Reading side-chain swaps in a nanobody against a DUF7660 protein

The target is a DUF7660 family protein from Flavobacterium: MENELYNKQITSREDFVEFLKLLHKYYTSKPEDWENKTLESFLKALSDYAEDIPECYKNTKQYRSPDTADWQVFGDMLRGAIVYE

The starting binder is a nanobody, numbered sequentially along its chain: QVQLVESGGGLVQAGDSLTLSCAASGRTISDYRMGWFRQHPGKEREFVASISWKKRRTYYADSVKGRFTISRDDVKNMVYLQMNSLKPEDTAVYYCAAGPVNRPAYYPENYLYWGQGTQVTVSS

Predicted complex (target, then binder):
């Protein structure tokens, strides 16, 4: 994956701000990659993915606890909502 | 640790139908987005179809939309690609792939496990 969005480590508020800018840039440059193109569908996907993220972490062998609030978990939820069902 | 084995390829004539199967072992596919890719001679692998893990949402390349149907049977640990109205340009090696649900379906690099492929040849 060449997309900087998916490779970004998010360990601070400053990193999260940069991540949000990358997220916006991704939508404007490659809207076809977004399965959830409306605010409504994105918010629905965000809530559904946040509910399922413990299983998703396990399936991708990520050893992060989704129940510890941190910038990476929030970023992961936003990234997942791009395409989550 | 998912192993994928494709079957059902072969030589057919334009206009024919063919069903590809993908048998998974090692782990259940119920945790994965599943996809089909194909590789034409001398070209990079290209996206054909994908199916999501829970709601079974399907996505197709424009070149196959309306002609191909992806499905999955998580109890049997199988994925299928029904190919109708086959054309000579569908000639390729077809690959089954499994990947995470949190990445776009269109890109081969987003998939974690791959089969060895099955040849489909469509003659005019």
């Amino acid at each position: 994956m060449e997309n900087e969005l998916y490779n970004k480590q998010i360990t601070s508020r400053e990193d999260f701000v940069e991540f949000l800018k990358l997220l916006h840039k991704y939508y404007t440059s490659k809207p076809e990659d977004w399965e959830n193109k409306t605010l409504e569908s994105f918010l629905k996907a965000l809530s559904d993915y946040a509910e399922d993220i413990p299983e998703c972490y396990k399936n991708t062998k990520q050893y992060r606890s989704p129940d510890t609030a941190d910038w990476q978990v929030f970023g992961d939820m936003l990234r997942g909502a791009i395409v989550y069902e | 640790q998912v192993q994928l084995v494709e079957s059902g390829g072969g030589l057919v004539q334009a206009g024919d139908s063919l069903t590809l199967s993908c048998a998974a072992s090692g782990r259940t596919i119920s945790d994965y987005r599943m996809g089909w890719f194909r590789q034409h001679p001398g070209k990079e692998r290209e996206f054909v179809a994908s199916i999501s893990w829970k709601k079974r949402r399907t996505y197709y390349a424009d070149s196959v939309k309306g002609r191909f149907t992806i499905s999955r049977d998580d109890v049997k640990n199988m994925v299928y690609l029904q190919m109708n109205s086959l054309k000579p340009e569908d000639t390729a090696v077809y690959y089954c792939a499994a990947g995470p649900v949190n990445r776009p379906a269109y890109y081969p690099e987003n998939y974690l496990y791959w089969g060895q492929g099955t040849q489909v040849t469509v003659s005019s």

All structures and binding outcomes here are computed predictions, and none has been measured.

Problem: Could you check whether K55E/E109Y gives the target a stronger partner than the starting design?

Solution: Yes, a stronger one is predicted, and it becomes the incumbent. In CDR2, binder position 55 gives up a salt bridge to target D48 and puts a like charge beside target E85, though its backbone hydrogen bond there survives. In CDR3, the idle E109 becomes a tyrosine that rests against target M1 and E2 and hydrogen-bonds to the M1 backbone. Binder R57 and R103 gain salt bridges to target E85 and E2, respectively. These gains plausibly outweigh the repulsion.

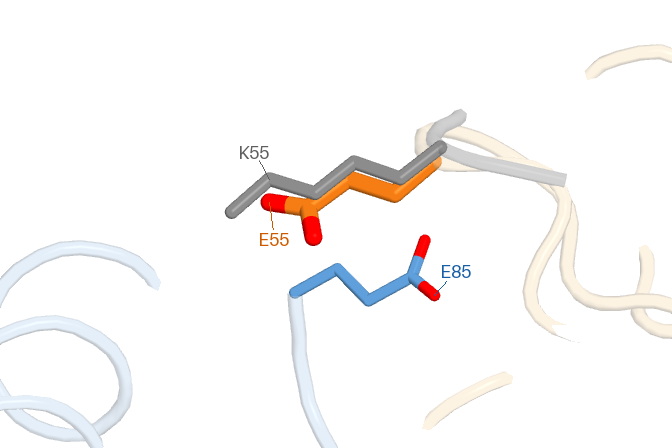
K55E beside target E85, with the old binder overlaid on the new pose; old side chains are gray, new ones orange and target residues blue. In every panel, a dashed line is a polar contact in that particular model; the text counts only contacts that most of the models share.

Problem: Does P104L/Y109L make this a weaker binder?

Solution: Yes, far weaker by prediction, so the incumbent stays. Binder P104 in CDR3 nestles against target Y6, D33 and V83, while Y109 holds the target's first residues. The variant has no reliable pose to inspect. Losing proline's backbone constraint may unsettle the loop, but either swap could be responsible.

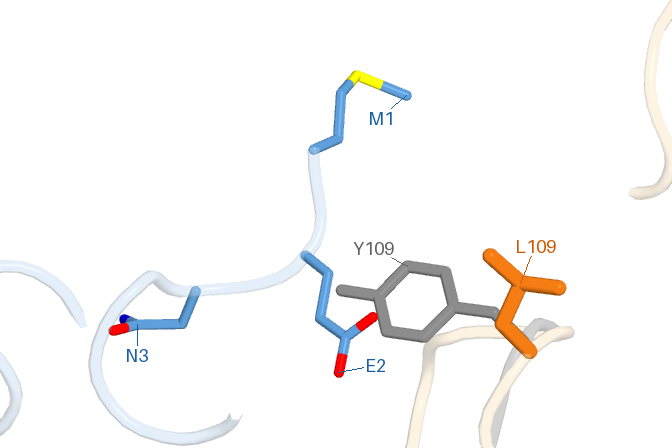
Y109L overlaid on the earlier pose, near target M1, E2 and N3.

Problem: Does R57M/Y59F/Y107M leave affinity intact?

Solution: No, predicted affinity drops, and the swaps are discarded. Each removes a polar group. In CDR2, methionine cannot keep R57's salt bridges to target E35 and E85, and F59 still touches target E35 but lacks the hydroxyl that bonded to it. In CDR3, M107 loses tyrosine's hydrogen bonds to target K30 and D33. This step cannot tell us which loss matters.

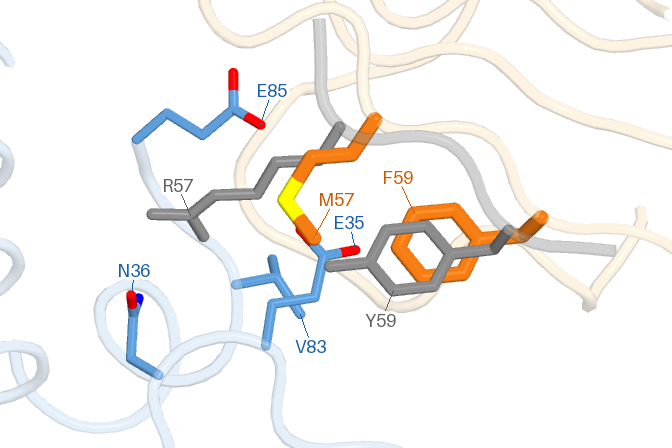
R57M/Y59F with target E35, N36, V83 and E85.

Problem: Would the W53R/N102W/P104L variant be preferred over the incumbent for engaging the target?

Solution: No, the incumbent is expected to bind better. Binder position 53 in CDR2 trades aromatic contact with target Y84 for a backbone hydrogen bond to target E85. In CDR3, W102 spreads across target Y49, C56 and T60 but drops the hydrogen bond to Y49, while L104 reaches target E2 and Y26 and leaves Y6. Extra bulk apparently fails to replace the original fit.

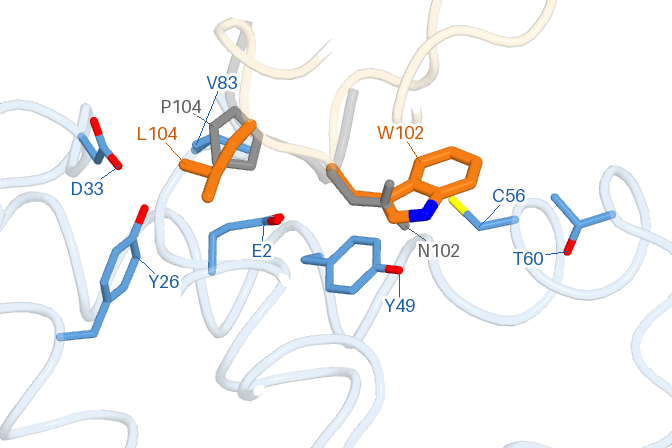
N102W/P104L among target E2, Y26, D33, Y49, C56, T60 and V83.

Problem: Assess whether Y107F/Y109D damages binding.

Solution: It does; modelled binding suffers, and the incumbent stands. Without its hydroxyl, binder residue 107 loses hold of target K30 and D33. Binder D109 also disengages, perhaps because a short acid is a poor neighbour for target E2.

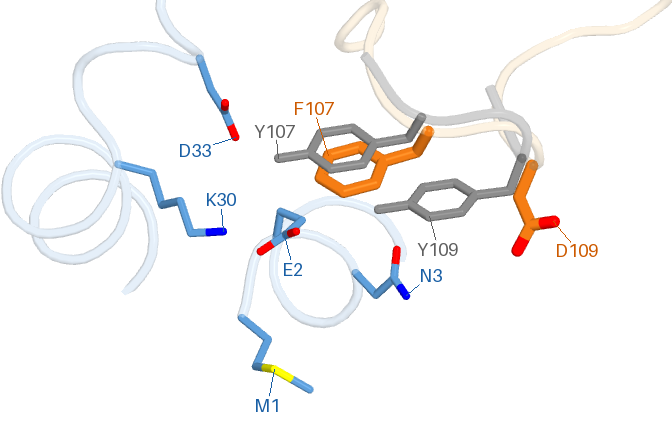
Y107F/Y109D near target M1, E2, N3, K30 and D33.

Problem: Does R57A/Y59A give the target a stronger partner?

Solution: No, an equivalent one is predicted, so nothing is carried forward. The alanines surrender the salt bridges and hydrogen bond these binder positions made with target E35 and E85. Meanwhile, binder D31 regains contact with target N59, and binder W53 with target E55, which may compensate. This tolerance points toward Y107M as the likelier liability in R57M/Y59F/Y107M.

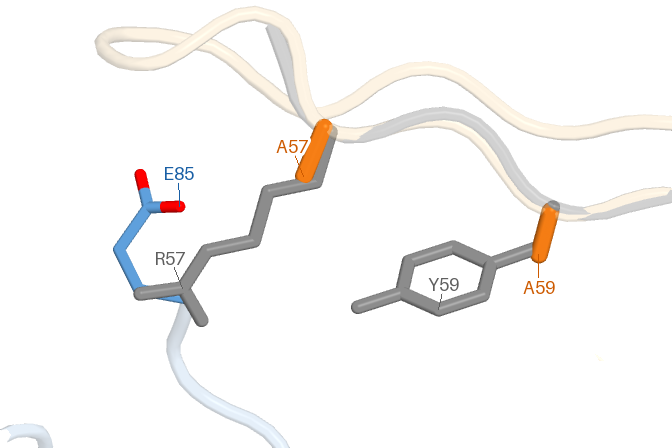
R57A/Y59A and target E85, with the old binder overlaid on the new pose.

Problem: Does P104R/Y107T weaken the binder?

Solution: Yes, predicted binding is much weaker, and the incumbent remains. Both original binder residues lie against target D33. Arginine might seem a natural partner for that acid, but it is long and flexible where proline is compact, and threonine lacks tyrosine's reach. No dependable pose emerges to test either explanation.

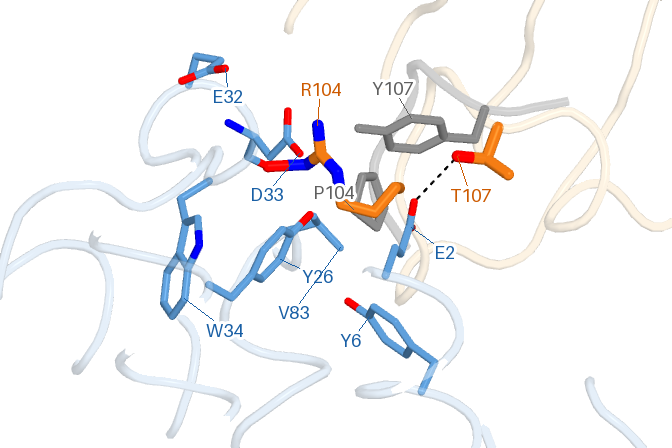
P104R/Y107T with target E2, Y6, Y26, E32, D33, W34 and V83.

Problem: Does affinity survive W53K/P104V?

Solution: No, computed affinity falls sharply, and the pair is dropped. Lysine removes the binder ring that meets target Y84. Valine is near proline in size but cannot lock the backbone in the same way. The placement is too uncertain to assign blame.

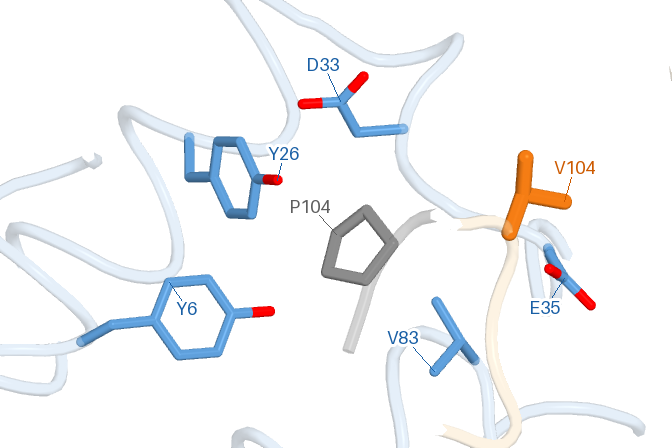
P104V overlaid on the earlier pose, among target Y6, Y26, D33, E35 and V83.

Problem: Would E55R/P104S/Y109E be preferred over the incumbent?

Solution: No, the prediction favors the incumbent. Binder R55 does form salt bridges with target D48 and D52. However, binder S104 only grazes the patch that proline filled, E109 lets go of target M1 and E2, and R57 loses its salt bridges. An attractive charge pairing in one place need not rescue the whole interface.

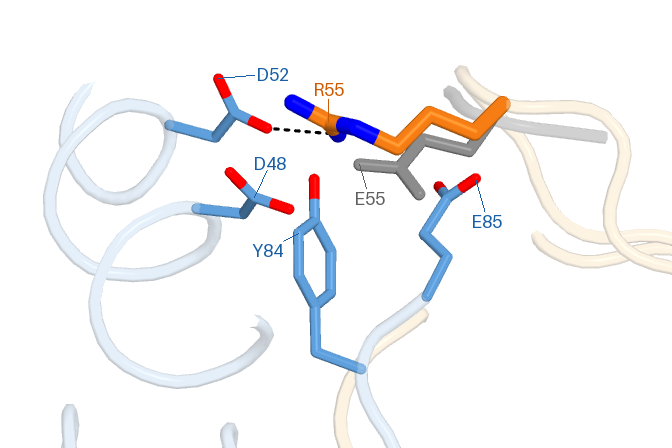
E55R with target D48, D52, Y84 and E85, the old binder overlaid on the new pose.

Problem: Assess whether E55F/R103L harms binding.

Solution: It doesn't; predicted binding is stable, and the incumbent is kept. Binder F55 removes the like charge beside target E85 and retains the backbone hydrogen bond, which needs no particular side chain. In CDR3, L103 loses the salt bridge to target E2 but still touches target Y6 and adds M1. The changes may be minor, or they may cancel.

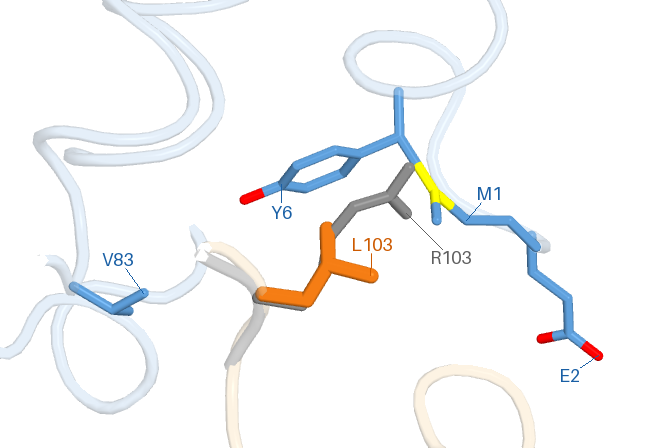
R103L beside target M1, E2, Y6 and V83.

Problem: Could you check whether Y59T/Y106G makes a stronger partner for the target?

Solution: No, the two are modelled as equivalent, so the incumbent continues. The shorter binder T59 loses the hydrogen bond to target E35, again suggesting that it is dispensable. Binder Y106 in CDR3 only brushes target E32 and D33, so glycine has little contact to forfeit.

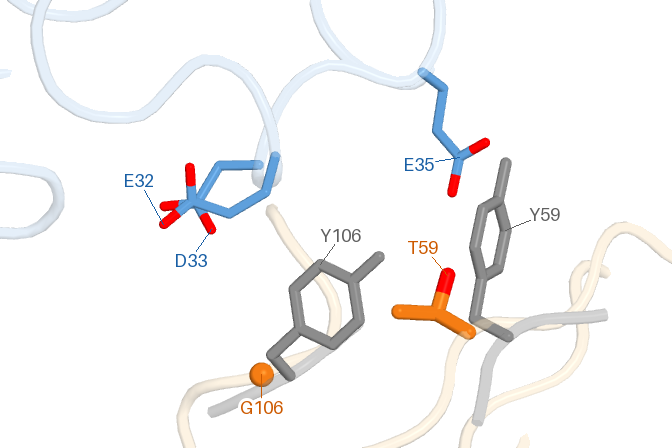
Y59T/Y106G near target E32, D33 and E35.

Problem: Does P104L/Y107F make the binder weaker?

Solution: Yes, far weaker in the prediction, and neither swap is kept. The binder loses both the proline against target Y6, D33 and V83 and the hydroxyl serving target K30 and D33. No trustworthy pose results. Hydrophobic character alone seems insufficient for this stretch of CDR3.

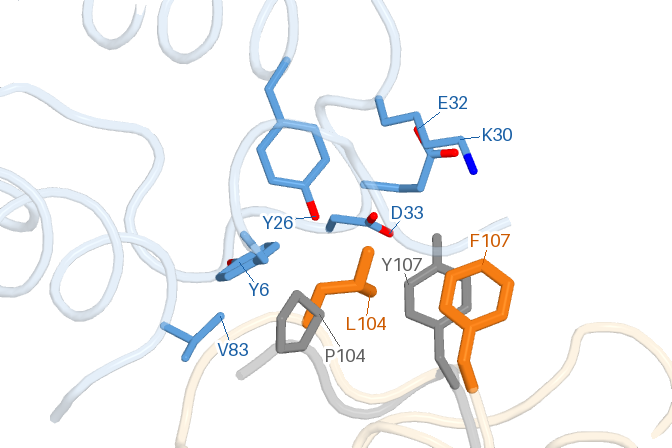
P104L/Y107F overlaid on the earlier pose, with target Y6, Y26, K30, E32, D33 and V83.

Problem: Does P100L/N102D leave affinity intact?

Solution: Predicted affinity actually increases, and this becomes the incumbent. Binder P100 in CDR3 has no lasting contact, whereas leucine reaches target T60. Binder D102 preserves asparagine's size, contact and hydrogen bond with target Y49, and a carboxylate accepts a tyrosine's hydrogen bond well. Either swap could supply the gain.

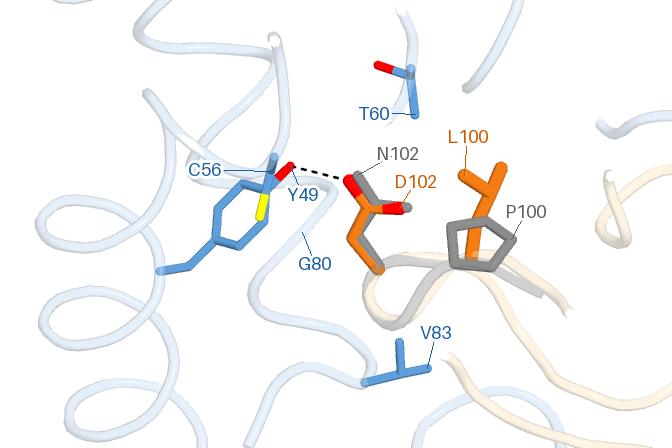
P100L/N102D with target Y49, C56, T60, G80 and V83.

Problem: Would D102R/P104Y engage the target better than the incumbent?

Solution: No, the incumbent is expected to bind far better. Arginine replaces the binder's small hydrogen-bond acceptor for target Y49 with a long donor, and tyrosine puts a large ring where proline sat. Crowding is plausible, but there is no credible pose to confirm it.

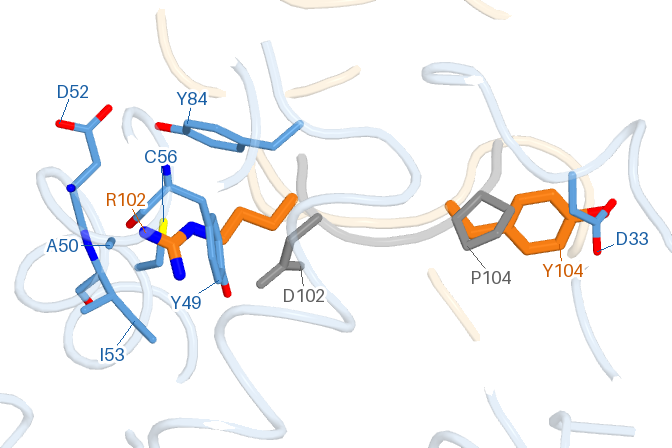
D102R/P104Y overlaid on the earlier pose, near target D33, Y49, A50, D52, I53, C56 and Y84.

Problem: Assess whether R27S/K54Y damages binding.

Solution: It doesn't; computed binding holds steady, and the incumbent stays. Binder position 27 in CDR1 has no stable contact with either side chain. In CDR2, Y54 leans on target E85 and bonds to it through the backbone just as lysine does, so the positive charge appears unnecessary.

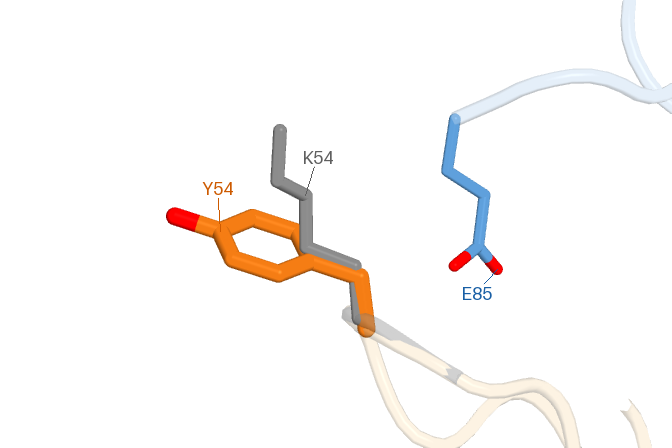
K54Y beside target E85.

Problem: Does D31L/Y59H/Y109H give the target a stronger partner?

Solution: Yes, a stronger one is predicted, and it takes over as the incumbent. Binder L31 in CDR1 makes no steady contact but removes a negative charge near target E55. Binder H59 keeps tyrosine's contact and hydrogen bond with target E35, while H109 leaves target M1 and hydrogen-bonds to E2. Binder Y107 loses its bond to target K30 but settles against E2. Relieved repulsion and polar rings facing acids may both help.

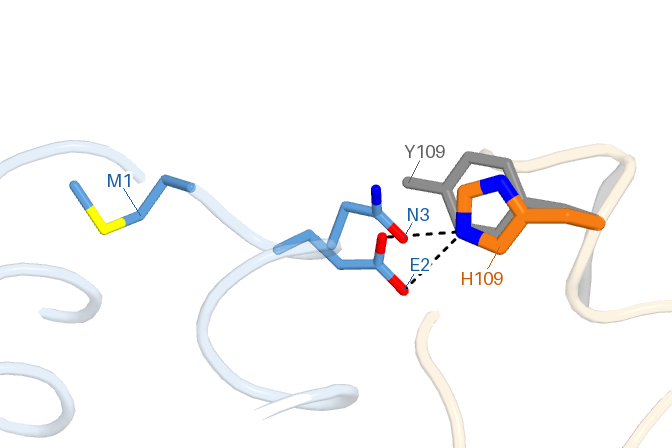
Y109H with target M1, E2 and N3.

The best design overall carries D31L/K55E/Y59H/P100L/N102D/E109H relative to the start. It has a confidently modelled interface and is predicted to bind far better.

Final sequence: QVQLVESGGGLVQAGDSLTLSCAASGRTISLYRMGWFRQHPGKEREFVASISWKERRTHYADSVKGRFTISRDDVKNMVYLQMNSLKPEDTAVYYCAAGLVDRPAYYPHNYLYWGQGTQVTVSS

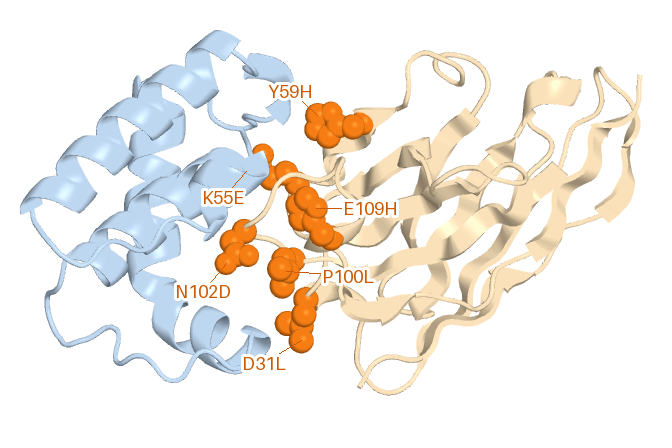
The whole final complex, with the target pale blue, the binder pale orange and side chains that differ from the start as orange spheres.

For this target, the predictions favor above all a CDR3 that keeps compact, rigid P104 against target Y6 and D33, with Y107 offering its ring and hydroxyl to D33. Every variant replacing either fares worse, although each carries other swaps too. They also favor a small hydrogen-bonding residue at binder position 102 for target Y49, and tyrosine or histidine at 109 near target E2.

In CDR2, the favored arrangement keeps W53 against target Y84 and the backbone of binder positions 54 and 55 bonded to target E85. Side chains at binder positions 54, 55, 57 and 59 appear more negotiable, as do those at 27, 103 and 106. The predictions discourage acids at binder position 109, bulky residues at 102, and giving up the fit of P104 or Y107 in exchange for extra bulk or a new salt bridge.